The target is a Staphylococcus protein containing a PTS EIIA type-2 domain, a fold known from bacterial sugar phosphotransferase systems.

Target sequence, which may cover just one domain: MKKIINDYATNKLTLAEVTEELVELLESNGVLKENNTFIKDVHSRSEQGDLEIYPAVYLPHLKQSYINTSQIIVITRSTDIAIQHKQHFELIIFVVVAMDVSEEAQTYIRNFIKSLADEAYIQKLITKGAM

Its binding site combines a helix face with neighbouring strands and loops, and presents hydrophobic side chains among charged ones. The binder is a helical miniprotein of 83 residues.

Starting sequence: MSEDEEIEEVLNDIAELLEEDKGVDKEKLERFKKKFKEKRAEAREYLPEIKKAIERVKKAGDPKFLVSWLYVILEFVLDIENQ

The two are predicted to dock like this:
């Protein structure tokens, strides 16, 4: 069964570095086409400051033709304490949406974003991820 | 209270909170209000969550995160549903 939402723990320290790490994974998994503008598109949005929806919690979100499969990727902090407190975020949540997104995926993503109004849910994501 | 009156009350609550915060981009707020009114029927589904987020901001005192989250709802999620 394909999961729309997945966890990924990172040792990277910044949104920019996480974005670089993630693009490689998503290309290798076929979620993104090769020769995409994912890094540029995330960077452009992050320069506006529009991504931070809760202190140190970022919601980079994209709907682009190079996205083959719609997914939510919840980036959690490292379990290595020395790395964790150097990280510039508590949580990064990537939402990538294909242009032909299914009604099921649309509903899931909508409900997930609605849930981010709830501080308790955000705290749960920070400590336990999406699981 | 009618759903139209509830929407106006929510927009007024948002405007009041954001007027007190110098860190909020006034042009972004106006674009948000315009889009929210343009997509009233779709936006109505999110009123419970918007009210919850408003209460969170009142408690914590940093409304810029509300605007960012609301942009995701209006510009991204609603556009998905309109496909």
């Amino acid at each position: 069964m394909k999961k729309i939402i997945n966890d990924y723990a990172t040792n990277k320290l910044t949104l920019a570095e996480v974005t670089e790490e993630l693009v490689e994974l998503l290309e290798s998994n076929g979620v993104l086409k090769e020769n995409n503008t994912f890094i540029k598109d995330v960077h452009s949005r992050s320069e506006q400051g529009d991504l931070e929806i809760y202190p140190a919690v970022y919601l980079p979100h994209l709907k682009q033709s190079y996205i083959n499969t719609s997914q939510i990727i919840v980036i959690t902090r490292s379990t290595d304490i020395a790395i964790q407190h150097k990280q510039h975020f508590e949580l990064i949540i990537f939402v990538v949406v294909a242009m032909d997104v299914s009604e099921e995926a649309q509903t899931y993503i909508r409900n997930f974003i609605k849930s981010l109004a709830d501080e308790a849910y955000i705290q749960k994501l920070i400590t336990k991820g999406a699981m | 209270m009618s759903e139209d009156e509830e929407i106006e009350e929510v927009l007024n609550d948002i405007a009041e909170l954001l007027e007190e915060d110098k860190g909020v981009d006034k042009e972004k707020l106006e674009r948000f209000k315009k889009k929210f009114k343009e997509k009233r029927a779709e936006a109505r589904e999110y009123l419970p969550e918007i009210k919850k987020a408003i209460e969170r901001v009142k408690k914590a005192g940093d409304p810029k995160f509300l605007v960012s989250w609301l942009y995701v709802i209006l510009e991204f999620v609603l556009d998905i549903e309109n496909q």

All structures and effects on binding described here come from computation, not from experiment.

At the start, binder helix 4 supplies most of the nonpolar contact. Its Phe65 lies against the target loop from Glu52 to Pro55, and its Ser68 hydrogen-bonds to that loop's backbone. Binder Trp69 touches target Ile53 and Ala117 and bonds to the backbone of Ile113, while binder Val72 and Phe76 meet target His61. Binder helix 3 runs past target Arg110, Lys114 and Ala117. Each design is made from the best one so far, called the template, and is compared with it.

Ser68Tyr/Val72Tyr/Asp79Tyr is predicted to bind much more weakly than the starting template. Binder Ser68 sits close against target Glu52 and Ile53, and binder Val72 fits among target Leu59, His61 and Ile113. Asp79, in a binder loop, only grazes target Lys63. Tyrosines may be too large for the helix positions, but the variant cannot be placed reliably, so crowding remains an inference.

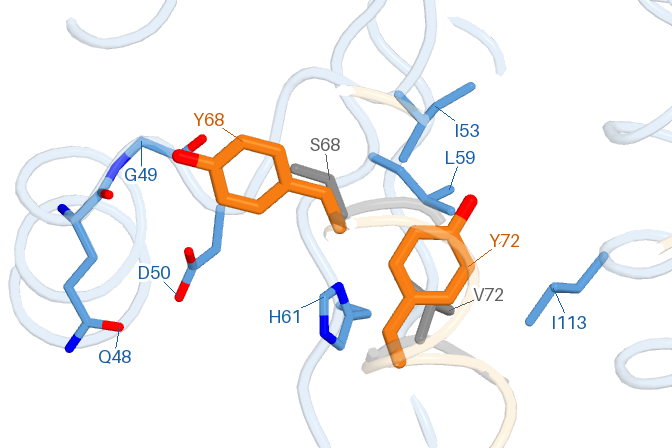
Ser68Tyr and Val72Tyr are overlaid on the template's pose, with old side chains in gray, new ones in orange and target residues, including Ile53, Leu59 and His61, in blue. Dashes in these pictures mark polar contacts in a single prediction; the text counts only contacts that most of the models share.

Ala53Lys/Phe65Lys scores far below the template. Binder Ala53 has only marginal contact with target Ala117, whereas binder Phe65 covers target Glu52, Ile53, Tyr54 and Pro55. No dependable complex emerges. A flexible, charged lysine is plausibly a poor replacement for a flat ring on this loop.

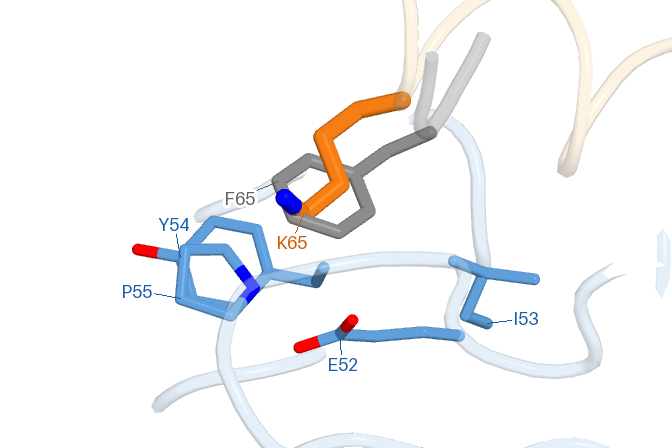
Phe65Lys is shown beside target Glu52, Ile53, Tyr54 and Pro55.

Glu49Met/Phe76Trp/Gln83Thr is predicted to be neutral, and the template stays. Methionine keeps the glutamate's contacts with target Lys114 and Ala117. Tryptophan adds a hydrogen bond to target His61 and extends to Lys63 and Ile113, and threonine also rests on target Lys63. Elsewhere, binder Lys64 gains a salt bridge to target Glu52 as binder Lys28 loses its own to target Asp50. Gains and losses may cancel, so a better-connected side chain need not make a better design.

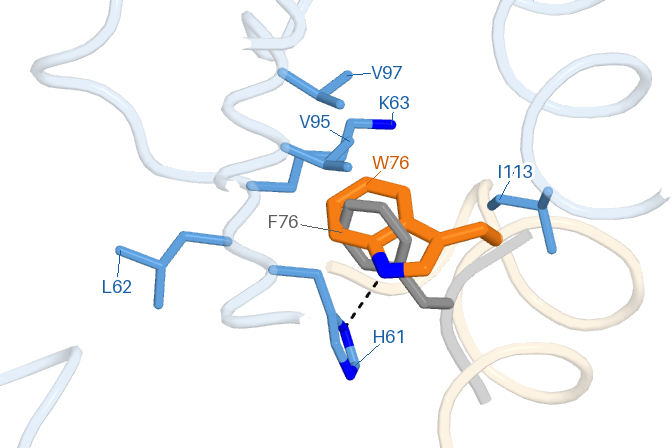
Phe76Trp appears with target His61, Leu62, Lys63, Val97 and Ile113.

Tyr71Lys/Val77Tyr is predicted to bind more weakly. The lysine gives up a glancing contact with target Asp50, while the new tyrosine lies on target Arg110, as valine did. Binder Phe76 gains a backbone hydrogen bond to that arginine, but the binder loses its salt bridge to target Asp50 and some packing on Asp118 and Tyr54. These indirect losses may explain the decline.

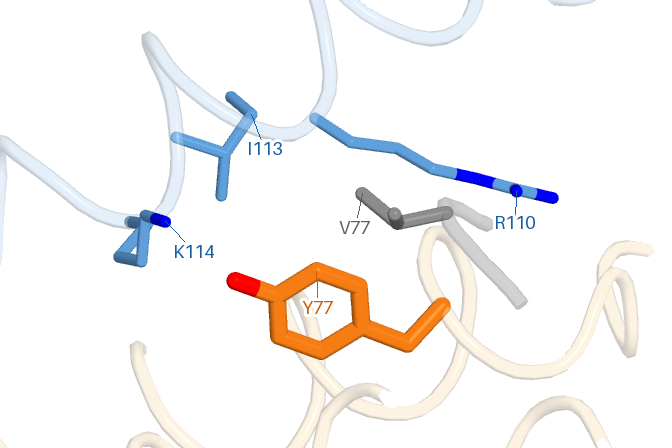
Val77Tyr is drawn near target Arg110, Ile113 and Lys114.

Phe65Ile/Val77Asn is predicted to be strongly deleterious. Its bound arrangement is uncertain, so we must reason from the template. Isoleucine keeps binder position 65 hydrophobic but offers no aromatic face to target Tyr54 and Pro55. Asparagine puts a polar group with low helix propensity where valine meets target Arg110. Either could be responsible.

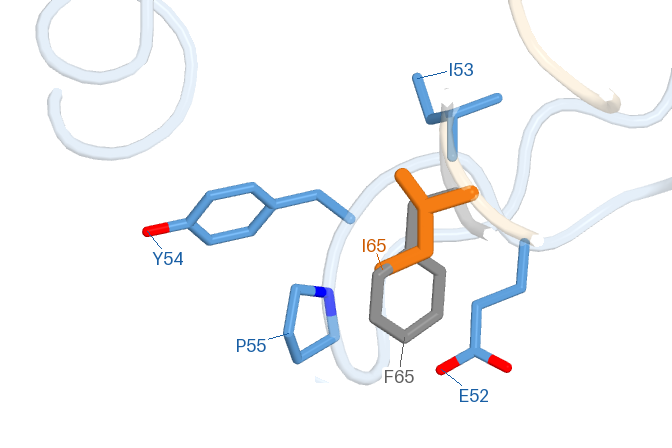
Phe65Ile is shown at the target loop from Glu52 to Pro55.

With Lys52Asn/Phe65Met, predicted binding is much weaker. Binder Lys52 normally leans on target Ala117 and Asp118, which the shorter asparagine may not reach. Methionine is nonpolar and adaptable, yet may not reproduce the ring's broad contact with the target loop. There is no trustworthy model of the complex to check either idea.

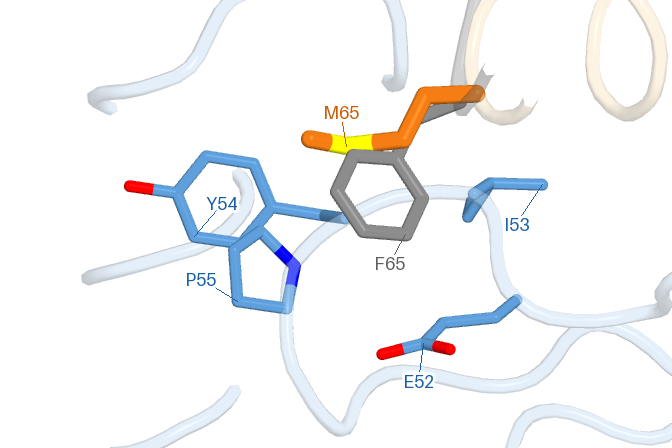
Phe65Met appears alongside target Glu52, Ile53, Tyr54 and Pro55.

Phe65Leu/Ile73Tyr/Phe76Leu also scores far below the template. It removes the rings facing the target loop and target His61, Leu62 and Val97, and enlarges the side chain against target Ile113. Its placement is unresolved, and the three effects cannot be separated. Keeping a face broadly hydrophobic seems insufficient when its shape changes.

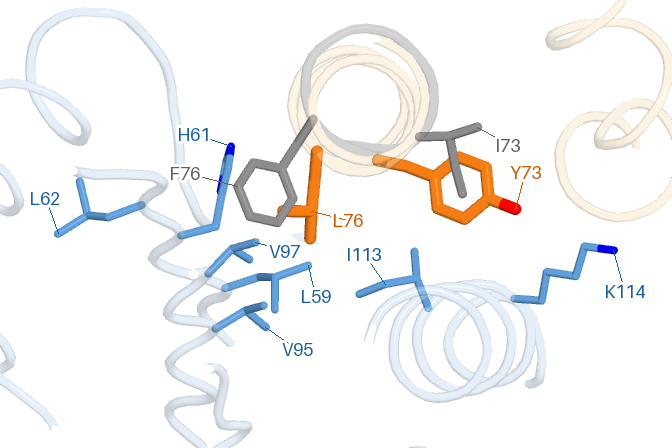
Phe76Leu and Ile73Tyr are drawn with target Leu59, His61, Val97 and Ile113.

Ala53Lys/Phe65Arg is predicted to be deleterious, though less severely than Ala53Lys/Phe65Lys. The two differ only at binder position 65, where arginine's planar guanidinium group might partly imitate a ring against target Tyr54. Neither has a well-defined bound structure, so this reading is tentative.

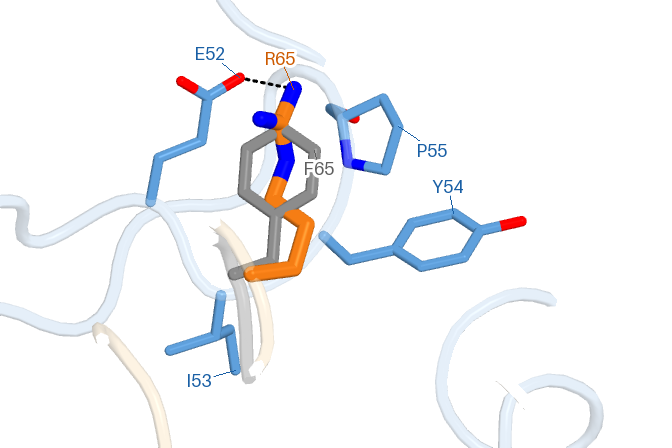
Phe65Arg is shown next to target residues Glu52 through Pro55.

Much weaker binding is predicted for Glu45Asp/Arg56Val/Val77Arg. In the template, binder Glu45 pairs with target Lys114, and binder Arg56 lies on target Tyr54 while bonding to the backbone of Leu116. Both replacements have less reach, and the arginine at binder position 77 could repel target Arg110. The new contacts cannot be assigned with confidence.

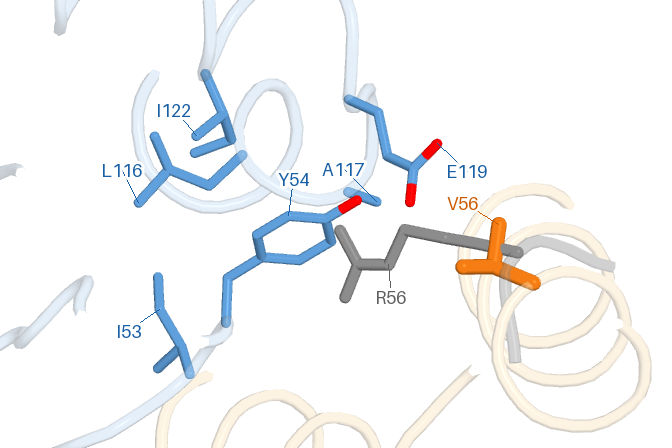
Arg56Val appears with target Tyr54, Leu116, Ala117 and Glu119.

Lys28Gly/Glu45Gln/Arg56Gln scores below the template. The first two substitutions remove the charges that pair with target Asp50 and Lys114, and the third shortens the side chain reaching target Leu116. Lost polar contacts around the rim are a reasonable explanation, although the model settles on no clear binding mode.

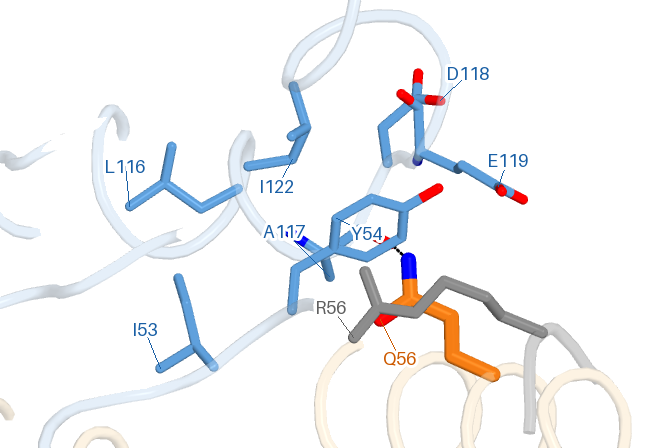
Arg56Gln is drawn near target Tyr54, Leu116, Ala117 and Asp118.

Phe65Tyr/Phe76Val/Glu81Pro is predicted to bind much more tightly, and all three substitutions enter the template. Tyrosine preserves the ring and its contacts from target Glu52 to Pro55. Valine stays on target His61 but exchanges Leu62 and Val97 for Ile113. Proline, in a binder loop, brushes target Lys63, whereas glutamate brushed Gln106.

Other contacts shift as well. Binder Tyr46 now hydrogen-bonds to the backbone of target Arg110, and binder Tyr71 settles onto target Asp50, although binder Lys28 leaves that aspartate and approaches the like-charged target Arg45. The smaller valine or a stiffer loop may let the helices seat differently, but no substitution can be credited alone.

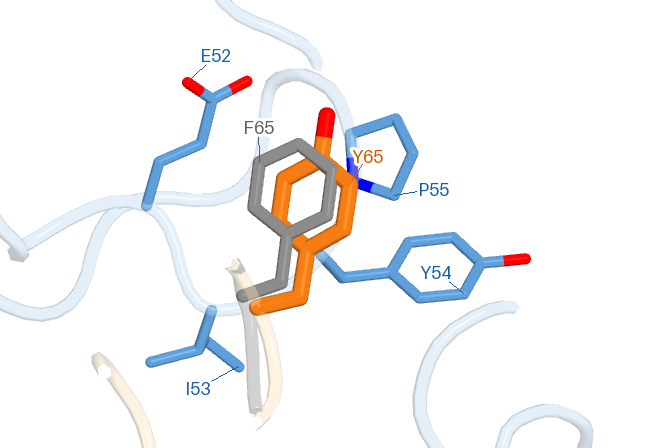
Phe65Tyr is shown against target Glu52, Ile53, Tyr54 and Pro55.

Tyr46Phe/Tyr65Val/Val72Asn scores far below this new template. Without its hydroxyl, binder residue 46 loses the bond to the backbone of target Arg110, and binder Val65 scarcely reaches the loop that tyrosine covered. Asparagine finds the backbone of target Asp50 but abandons valine's contacts with Leu59 and Ile113. Binder Trp69 also loses its bond to the target Ile113 backbone. The new polar contact apparently cannot repay these losses.

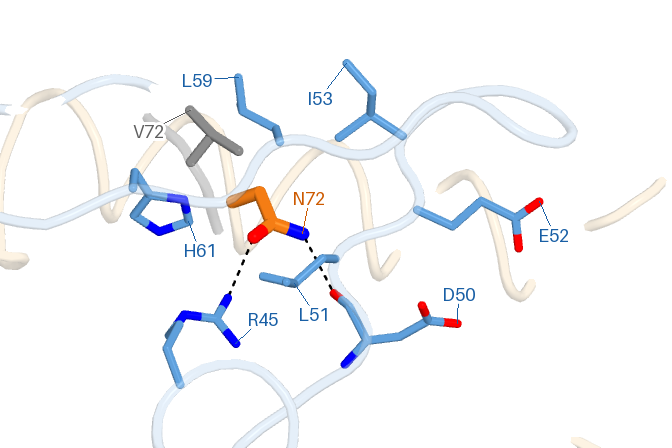
Val72Asn appears among target Asp50, Ile53, Leu59 and His61.

Lys28Arg/Glu75His/Asn82Pro is predicted to be strongly deleterious. Binder Glu75 forms a salt bridge with target Arg45 and a hydrogen bond with His61. Histidine hydrogen-bonds to both but lacks the negative charge, which may be costly. Binder Arg28 escapes the repulsion from target Arg45 yet loses lysine's hydrogen bond to target Gln48, and the proline makes only faint contact. The hydrogen bonds from binder Tyr46 and Trp69 to the target backbone also disappear.

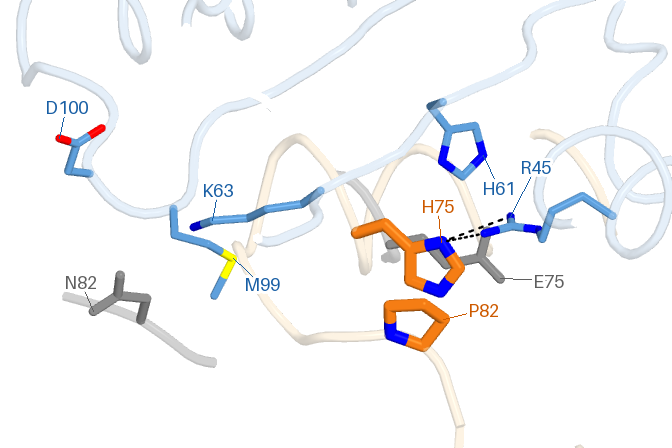
Glu75His and Asn82Pro are drawn with target Arg45, His61, Lys63 and Met99.

For Glu49Phe/Arg56Lys/Val67Ala, the prediction is much weaker binding. Phenylalanine keeps contact with target Ala117 but loses Lys114. Lysine trades arginine's bond to the target Ala117 backbone for a salt bridge with Glu119, and alanine loses a slight contact with target Asp50. Binder Trp69 switches its backbone partner from target Ile113 to Ile53, suggesting a shifted fit that even a new salt bridge from binder Glu42 to target Arg110 does not offset.

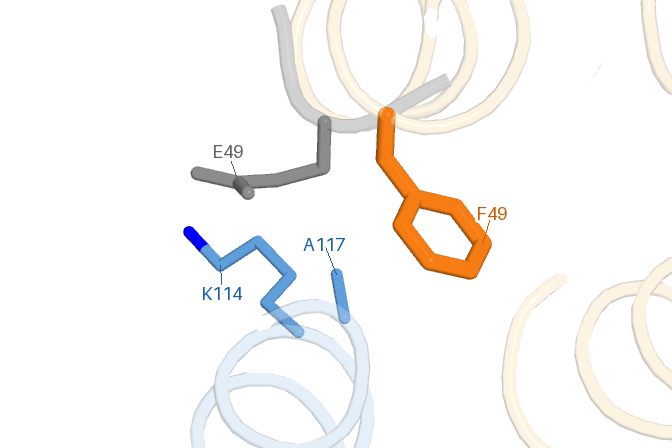
Glu49Phe is shown beside target Lys114 and Ala117.

Glu19Lys/Glu49Ala is predicted to be beneficial and becomes the template. Alanine still touches target Lys114, though no longer Ala117, and nearby binder Tyr46 gains packing against target Arg110. A small, helix-favoring residue may help binder helix 3 settle. Binder position 19, on helix 1, has no persistent target contact before or after, but its charge reversal could act indirectly. The contacts explain this gain only in part.

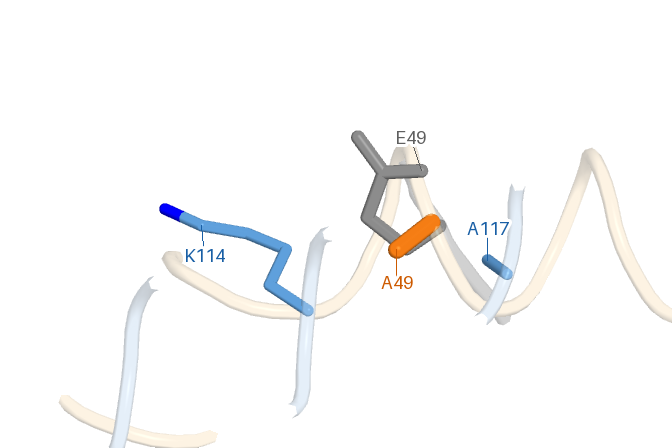
Glu49Ala appears with target Lys114 and Ala117.

Lys28Arg/Tyr46Glu/Ala49Ile scores far below the updated template. Glutamate forms a salt bridge with target Lys114 but forfeits tyrosine's packing and backbone bond at target Arg110. Neighbouring binder Glu45 loses its salt bridges to both residues, perhaps because the adjacent acids compete. Isoleucine restores contact with target Ala117 and arginine engages target Gln48, but binder Trp69 again loses its bond to target Ile113.

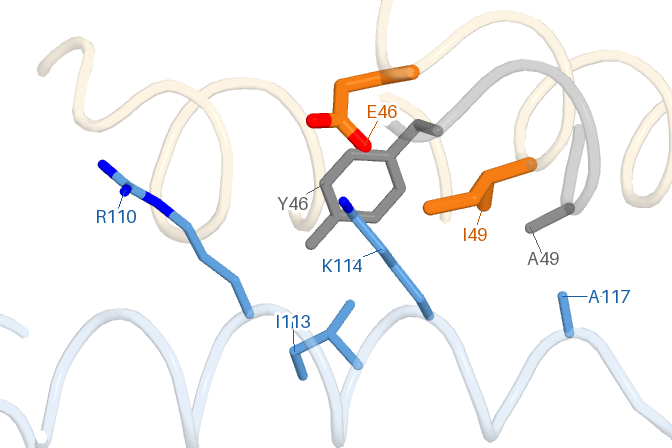
Tyr46Glu and Ala49Ile are drawn against target Arg110, Ile113, Lys114 and Ala117.

The best design overall carries Glu19Lys/Glu49Ala/Phe65Tyr/Phe76Val/Glu81Pro and is predicted to bind much more tightly than the start.

Final sequence: MSEDEEIEEVLNDIAELLKEDKGVDKEKLERFKKKFKEKRAEAREYLPAIKKAIERVKKAGDPKYLVSWLYVILEVVLDIPNQ

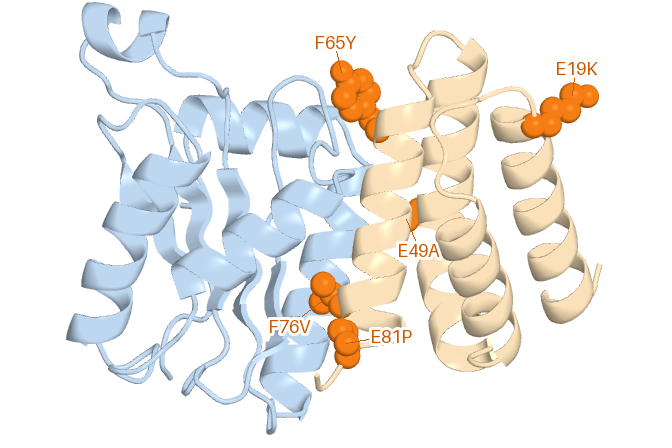
The whole final complex is shown with the target in pale blue, the binder in pale orange and side chains that differ from the start as orange spheres.

Against this target, the predictions favor an aromatic ring at binder position 65, covering the target loop from Glu52 to Pro55. Every design with a nonaromatic residue there scores lower, although each also carries other substitutions. Along the rest of helix 4, they favor compact Ser68, Val72 and Val76 facing target Ile53, Leu59, His61 and Ile113. Binder Trp69 is never substituted, but the loss of its bond to the target Ile113 backbone repeatedly accompanies large declines, making that bond a useful sign of fit.

Around this core, the favored binder has Tyr46 and Arg56, which reach the target backbone at Arg110 and Ala117, and a small residue at position 49. Its acids face target bases: Glu45 pairs with target Arg110 and Lys114, and Glu75 with target Arg45. The predictions argue against combinations that crowd binder positions 68 and 72, make position 72 polar, remove the ring at 46 or 65, or neutralize those acids. They also give little reason to pursue a new salt bridge or hydrogen bond at the expense of existing packing and backbone contacts.